Mutations in a minibinder against a Xanthomonadaceae SDR family oxidoreductase

The target was an SDR family oxidoreductase from Xanthomonadaceae, possibly a single domain of it.

Target sequence: MENATRALRQHRYTPPLRRDGRPVDAGWHRRAGRRLMHDDGVSHTSACRLAADVNVKGVLNVAAAVLPQMIKQHSGHVFNTSSIAGRKVFGQGFAVYSASKFAVTAFTEGLRMEVGKKHNIRVTSIQPGIVATELPAQTTSAEYQAMMAGYAGTVRMLDPMDIADTILFAAQAPSNVNIAEVFVLPIDQV

Starting binder: MAVFTPEQRERLRELIPEAVDELGDDFTVVPNPPFADGRVRIRVFKLDDDDPVLVAEVDLVLAKDQ

The predicted pose of the binder on its target:
């Protein structure tokens, strides 16, 4: 008997655990004035600070949560999502976002060096270009929305499945093979 | 060895697109190698500046009982 029944009791399929108790944009319930919302020019610094906090602190917090068990079992694999913006500055309006993704890329490389040989843990940075996503407009910055509009009809974007296949490729490597970084772009993206 | 069965590959292909669609690039994926009992655990975390947010976890067994 597979563990599908136990897996269904986990968080994997339960958007209602997060959405049924709260509105879809619960994480964006900062309705105390427009300067707290993701806005194009006026709230750019606040939105950039929030994104940097989530990107940088988030990967540190996940590592802290999962590494103790991986160290005990002498095995594991962590995939941090960076970006093309974590290899080079992506473009105008993305300075803080790129800085945060550079930090993710650097942390991922440093972590790989610290836990690879010592604890037999693989660590991979996934660095996608532009991906066709279903992100709500209210949860994205004006710069992101302008970027997506600029790419519409000019770049055949990556599909989310392409990201999944990239992760699969790296995870399926032999356990002593750490594919350390995967930089994946749509062919139309320069 | 982190060789996934076809079922495990299909499960990952279900989880990651949902993470991309919901979270963009604000997530971390943690596939574990098989446990001693043959289970493979795949976890997806939403990045957060506080505690990690586990949004998906699947335990899959090796398909050797055919």
């Amino acid at each position: 008997m597979e563990n599908a029944t136990r897996a269904l009791r986990q968080h994997r399929y339960t958007p209602p655990l997060r959405r049924d108790g709260r509105p879809v944009d619960a994480g964006w319930h900062r309705r105390a004035g427009r300067r707290l919302m993701h806005d194009d020019g006026v709230s750019h610094t606040s939105a950039c600070r929030l994104a940097a906090d989530v990107n940088v602190k988030g990967v540190l917090n996940v590592a802290a949560a999962v590494l103790p068990q991986m160290i005990k079992q002498h095995s594991g694999h962590v995939f941090n999502t960076s970006s093309i913006a974590g290899r080079k500055v992506f473009g105008q309006g993305f300075a803080v976002y790129s800085a945060s993704k550079f930090a993710v890329t650097a942390f991922t490389e440093g972590l790989r060096m610290e836990v690879g040989k010592k604890h037999n843990i693989r660590v991979t940075s996934i660095q996608p270009g532009i991906v066709a996503t279903e992100l709500p407009a209210q949860t994205t910055s004006a710069e992101y929305q302008a970027m997506m509009a600029g790419y519409a009809g000019t770049v055949r974007m990556l599909d989310p499945m392409d990201i999944a296949d990239t992760i699969l490729f790296a995870a399926q490597a032999p356990s002593n093979v750490n594919i350390a970084e995967v930089f994946v772009l749509p062919i139309d993206q320069v | 060895m982190a060789v996934f069965t076809p079922e495990q590959r299909e499960r990952l292909r279900e989880l990651i697109p949902e993470a991309v669609d919901e979270l963009g690039d604000d997530f971390t994926v943690v596939p574990n190698p098989p446990f001693a009992d043959g289970r493979v655990r795949i976890r997806v975390f939403k990045l957060d500046d506080d505690d990690p947010v586990l949004v998906a976890e699947v335990d899959l067994v090796l398909a050797k009982d055919q």

All structures and changes in binding described here came from computation, not from measurement.

The T28S mutant was predicted to be about as good a binder as the starting design, which remained the current lead. On the binder's first strand, Thr28 had packed against the target's Val62 and hydrogen-bonded to its Asn80. Serine kept both contacts in a shifted pose, suggesting that threonine's methyl group was dispensable.

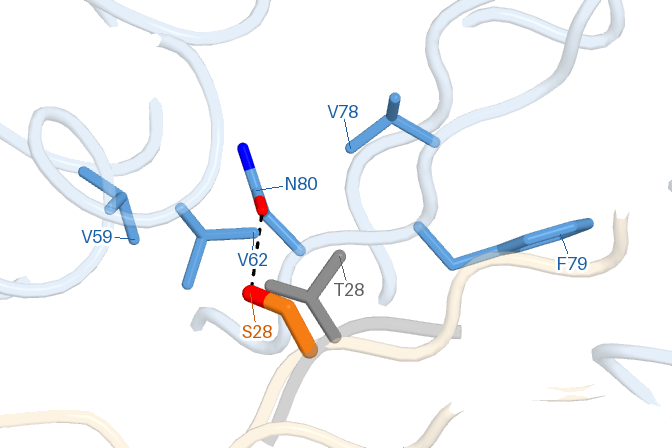
T28S, with the old side chain in gray, the new one in orange and target residues, including Val62 and Asn80, in blue. These views use one predicted model apiece and draw its polar contacts as dashes; only those that persist from model to model count as bonds in the text.

With R11K, predicted binding was essentially unchanged, and the mutation was not kept. Arg11, in the binder's first helix, had lain near the target's Arg12, whereas lysine made no consistent contact after the pose moved. Parting these like charges brought no evident benefit.

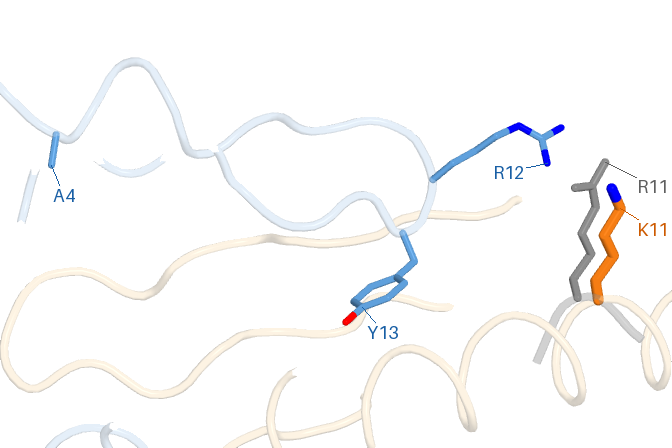
R11K beside the target's Ala4, Arg12 and Tyr13.

The V29S mutant's predicted affinity fell below that of the current lead. The binder's Val29 had paired its backbone with the target's Phe79, and with serine there the complex could not be modelled reliably. Serine offers the same backbone groups, so the loss may reflect valine's stronger preference for a strand, or its nonpolar surface.

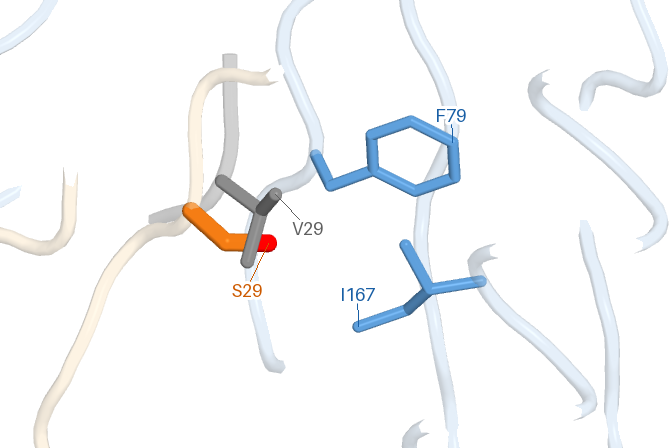
V29S with the target's Phe79 and Ile167.

The verdict on F45V was a much weaker predicted binder. Phe45, on the binder's second strand, had rested against Val62 and Val66 of a target helix, and the mutant had no dependable pose. Valine is also hydrophobic, but was probably too short to cover that patch.

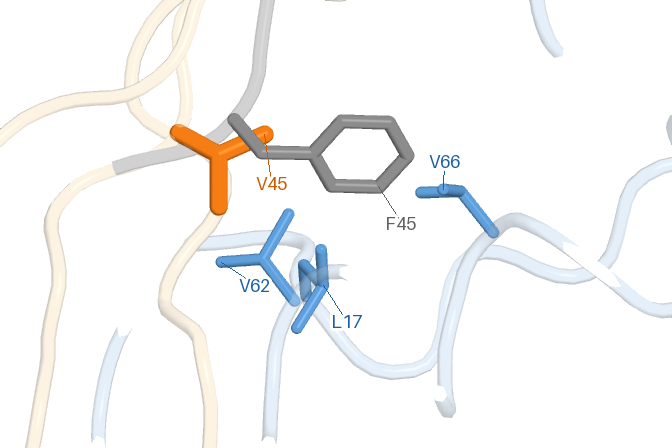
F45V with the target's Leu17, Val62 and Val66.

When F27W and E57Q were combined, predicted binding deteriorated sharply. The backbone of the binder's Phe27 had hydrogen-bonded to the target's Thr81, while Glu57, on the third strand, had only grazed the target's His11 and Arg12. No trustworthy pose emerged, and the effects of the larger ring and the lost charge could not be separated.

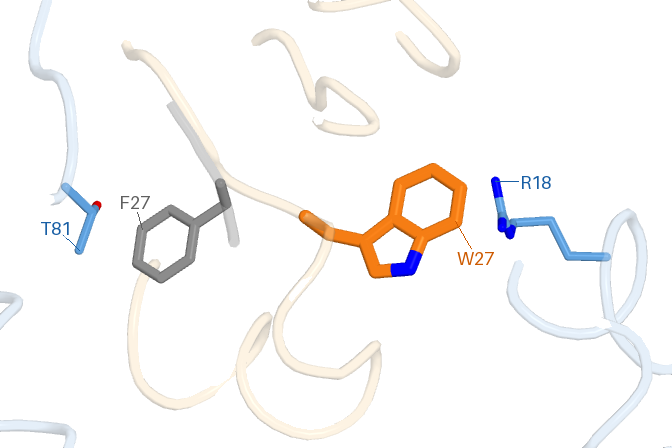
F27W laid onto the earlier design's pose, with the target's Arg18 and Thr81.

The D51E mutant's predicted affinity rose, and it became the current lead. Asp51, in a binder loop, had made no lasting contact with the target, and the longer glutamate just reached the target's Asn61 as the pose shifted. So faint a contact did not explain the gain.

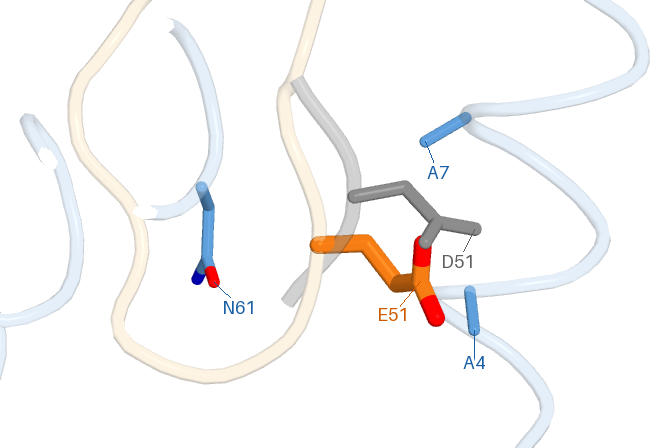
D51E with the target's Ala4, Ala7 and Asn61.

E22P was judged a far poorer binder in the prediction. Glu22, in the binder's first helix, had packed against the target's Trp28 and hydrogen-bonded to its His29. The mutant could not be placed with confidence. Proline lacks an amide hydrogen and constrains the backbone, so it may have distorted the helix as well as removing those contacts.

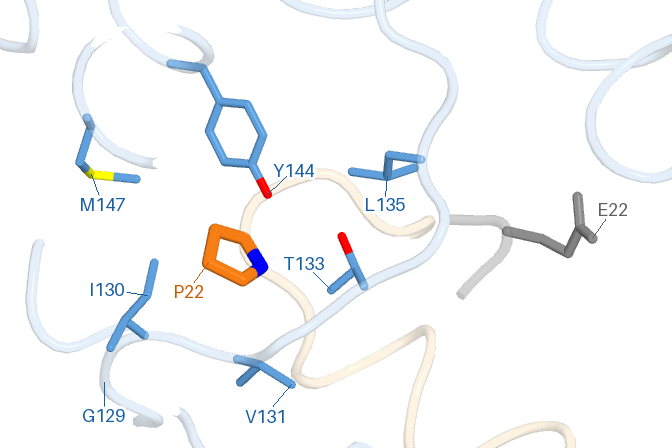
E22P laid onto the earlier design's pose, with target residues including Val131, Thr133 and Leu135.

With D21E, predicted binding improved, and this mutant took over as the current lead. The binder's Asp21 had touched the target's Glu134, hydrogen-bonded to that residue's backbone and made a backbone bond with the target's Leu135. Glutamate kept the bond to Glu134, gave up the one to Leu135 and packed against the target's Thr133 and Pro160. The extra methylene probably let it lie along that surface while still reaching its hydrogen-bond partner.

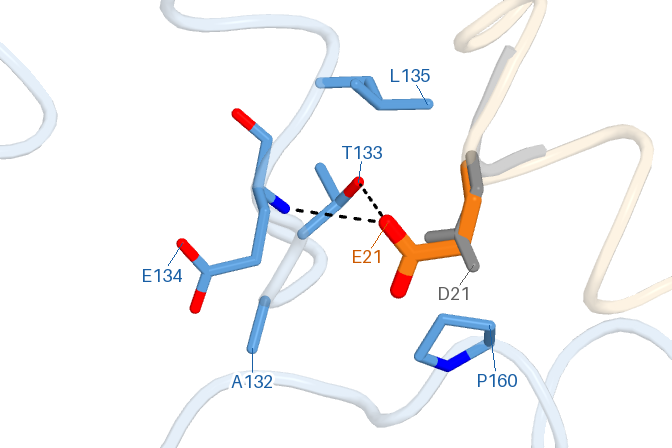
D21E with the target's Thr133, Glu134, Leu135 and Pro160.

The predicted affinity of V20Q sank far below that of the current lead. The binder's Val20 had sat against the target's Pro160 and Ile163, and glutamine traded Ile163 for the target's Val131. The pose moved, and although new contacts formed elsewhere, the binder's Asp25 lost its salt bridge to the target's Lys101 and the binder's Arg13 left the target's Leu168. A long polar side chain seemed a poor fit for this nonpolar spot.

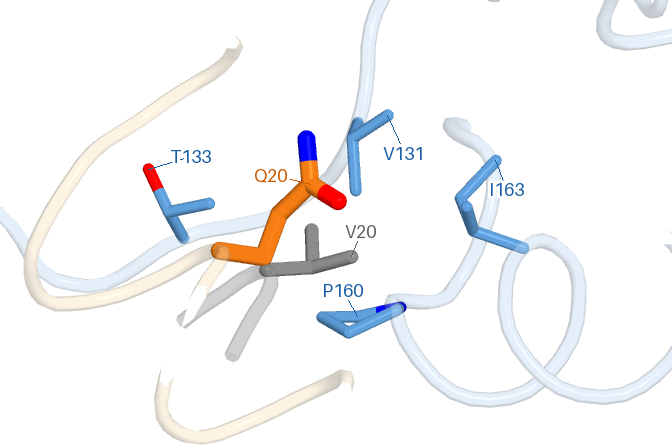
V20Q with the target's Val131, Thr133, Pro160 and Ile163.

The double mutant D25Q and V29D came out as a much worse predicted binder, with no credible pose. Asp25, in a binder loop, had packed against the target's Thr81, Tyr97 and Lys101, hydrogen-bonding to the latter two and forming the Lys101 salt bridge. Glutamine cannot supply that charge, while aspartate at binder position 29 put a charged, poor strand former where valine had paired with the target's Phe79. Either could have caused the loss.

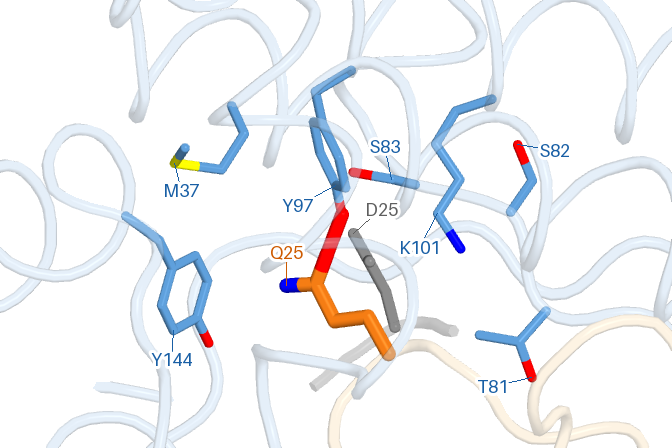
D25Q with target residues including Thr81, Tyr97 and Lys101.

With V20A and P34N together, predicted binding declined. Alanine at binder position 20 still touched the target's Pro160 but no longer reached Ile163. In a binder loop, Asn34 brushed the target's Ser75, where proline had made no regular contact. The shifted first strand gained a backbone bond to the target's His77 but lost bonds to its Thr81 and Asn80. Neither mutation was isolated, though both replacements of Val20 had now given up Ile163.

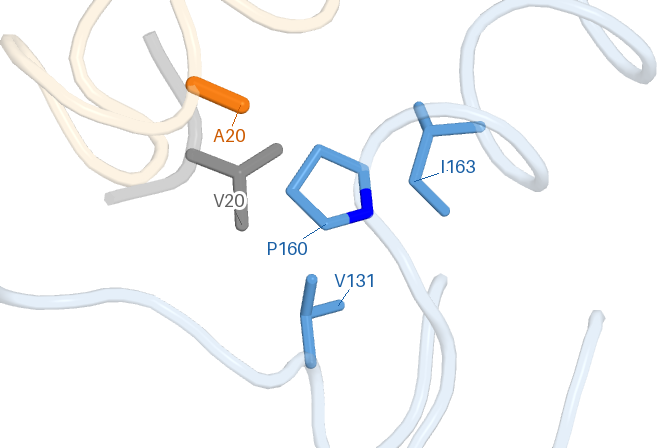
V20A with the target's Val131, Pro160 and Ile163.

For E22Q with V29I, predicted affinity stayed about level, and the current lead was retained. The binder's Gln22 lost glutamate's packing on the target's Trp28 and only skimmed its Val24 and Leu135. The binder's Ile29 preserved the backbone pairing with the target's Phe79 and added packing on Phe79 and Ile167. This fitted a preference for branched, nonpolar residues at position 29, although the two mutations might have offset each other.

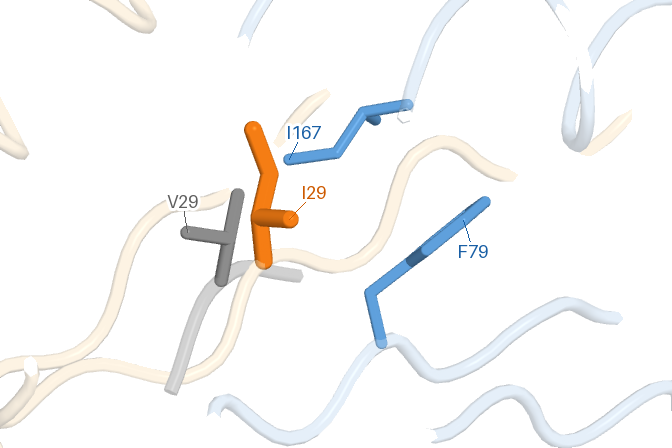
V29I with the target's Phe79 and Ile167.

R13G was rated a weaker binder in the model. Arg13, in the binder's first helix, had lain across the target's Met161 and Leu168 and formed a salt bridge with its Asp165. Glycine kept only faint contact with the target's Met161 and Ala164, and the binder's Phe4 slipped off the target's Ala171. Arginine probably contributed both its hydrocarbon stem and its charge, and glycine may also have loosened the helix.

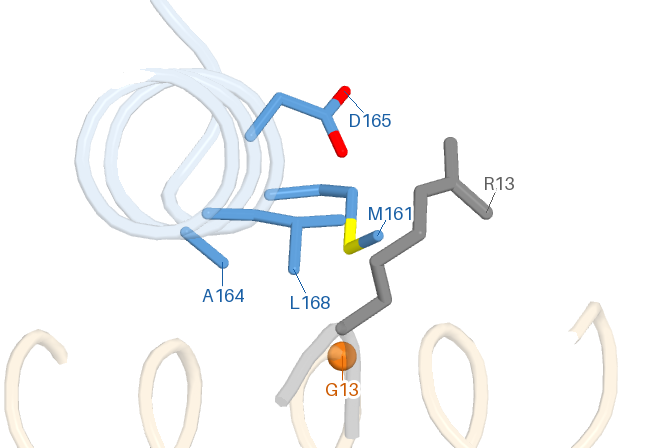
R13G with the target's Met161, Ala164, Asp165 and Leu168.

Pairing E21Q with F45V made predicted binding far worse and left no reliable pose. The binder's Glu21 had engaged the target's Thr133, Glu134 and Pro160, and its Phe45 had covered the target's Val62 and Val66. Since F45V alone had already done great harm, this mutant said little about the need for a charge at position 21.

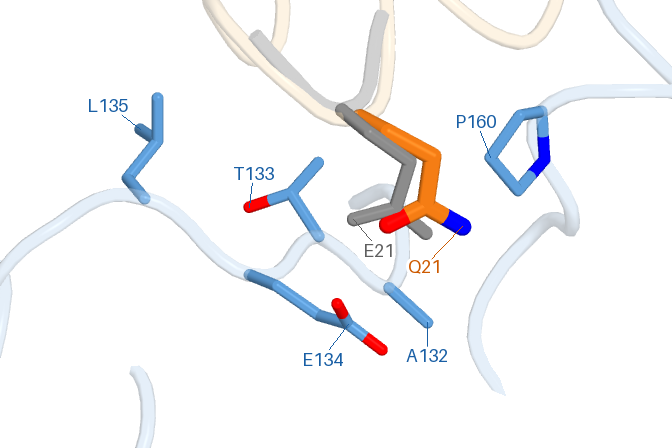
E21Q with the target's Thr133, Glu134, Leu135 and Pro160.

The mutant carrying E22R and F27W dropped below the current lead in predicted affinity. The binder's Arg22 packed on the target's Trp28, as glutamate had. The binder's Trp27 gained packing on the target's Ile163 and Ile167 and kept one hydrogen bond to its Thr81, but lost the backbone-to-backbone bond with that residue. The bulkier ring may have disturbed the strand pairing, though F27W was never tested alone.

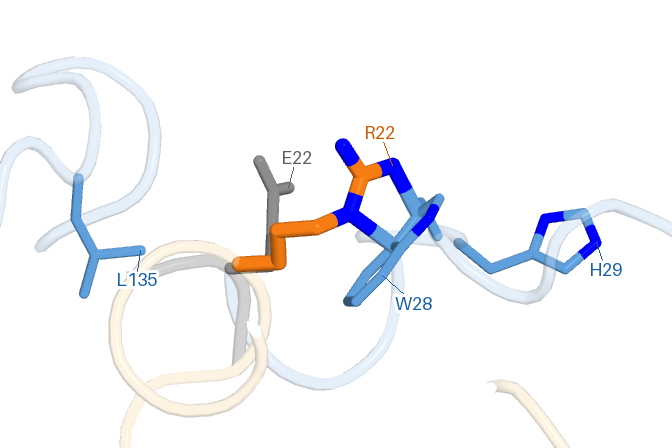
E22R with the target's Trp28, His29 and Leu135.

I16V with E18K was called a better binder by the prediction and became the current lead. Both mutations lay in the binder's first helix. Val16 kept isoleucine's contacts with the target's Ile163, Ala164 and Ile167, while Lys18 gave up glutamate's packing on the target's Trp28 and found no stable partner. In the shifted pose, the binder's Val29 also reached the target's Ile167. The smaller residue at position 16 may have allowed a closer fit, but neither mutation could be credited alone.

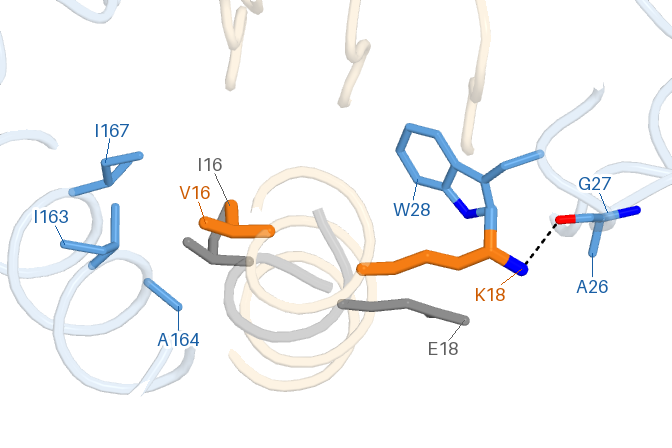
I16V and E18K with target residues including Trp28, Ile163, Ala164 and Ile167.

With V30A, predicted binding fell steeply. Valine and alanine at this position on the binder's first strand both made only light contact with the target's Val66, Met70 and His77, so the contacts did not account for the drop. The pose shifted, perhaps because alanine supports a strand less well.

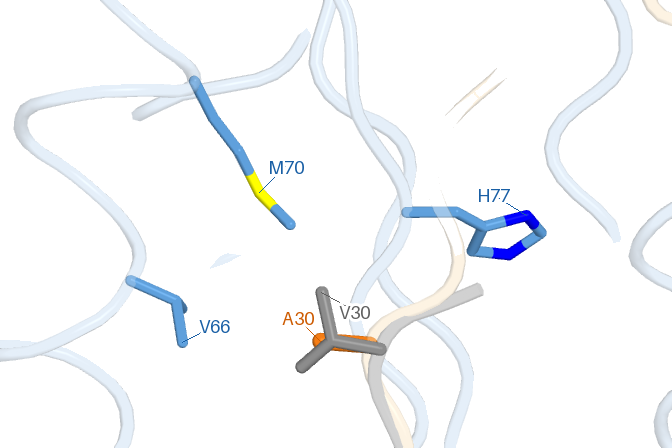
V30A with the target's Val66, Met70 and His77.

The A19S mutant's predicted affinity landed well beneath that of the current lead, and its pose was uncertain. Ala19, in the binder's first helix, had made no persistent contact with the target, so no lost interaction explained the result. Serine is more polar and a poorer helix former, and may have unsettled the binder's own fold.

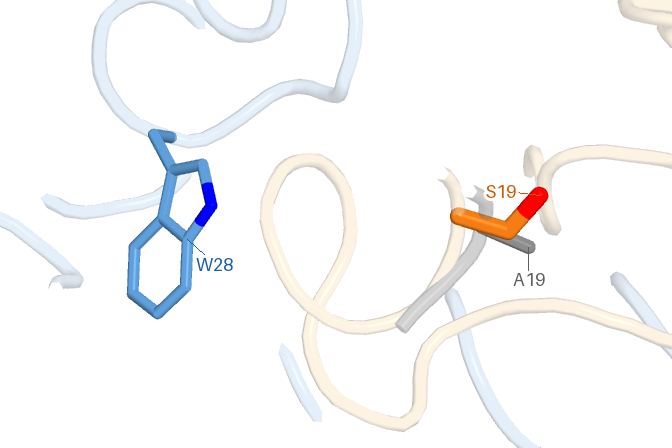
A19S with the target's Trp28.

The best design overall carried D51E, D21E, I16V and E18K. It was predicted to bind far better than the starting design, and its interface was modelled with confidence.

Final binder: MAVFTPEQRERLRELVPKAVEELGDDFTVVPNPPFADGRVRIRVFKLDDDEPVLVAEVDLVLAKDQ

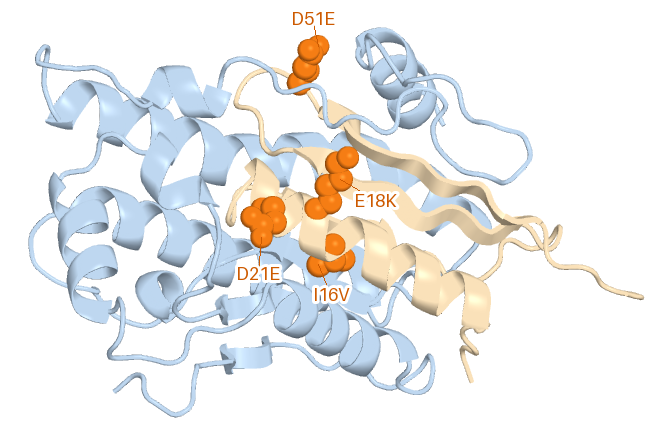
The final complex, with the target in pale blue, the binder in pale orange and the side chains that differ from the start as orange spheres.

The predictions favored a binder helix laid along the target's largely nonpolar stretch from Pro160 to Gln172, which the binder's Phe4, Arg9, Leu12 and Pro17 helped to cover. On that helix, they favored compact hydrophobic residues such as valine at positions 16 and 20, arginine at 13 to meet the target's Asp165, and glutamate over aspartate at 21. The binder's Asp25 supplied a negative charge for the target's Lys101, though its importance was not isolated.

They also favored a binder strand paired with the target's Phe79 and Thr81, with phenylalanine retained at position 27, a small hydroxyl side chain at 28, valine or isoleucine at 29 and valine at 30. The target's Val62 and Val66 were best served by the large ring of the binder's Phe45, and glutamate was preferred at binder position 51 for reasons that remained unclear. The predictions argued against polar residues at binder positions 20 and 29, smaller ones at 30 and 45, and glycine, proline or serine at the helix positions where they were tried, even where the original side chain made no steady contact with the target.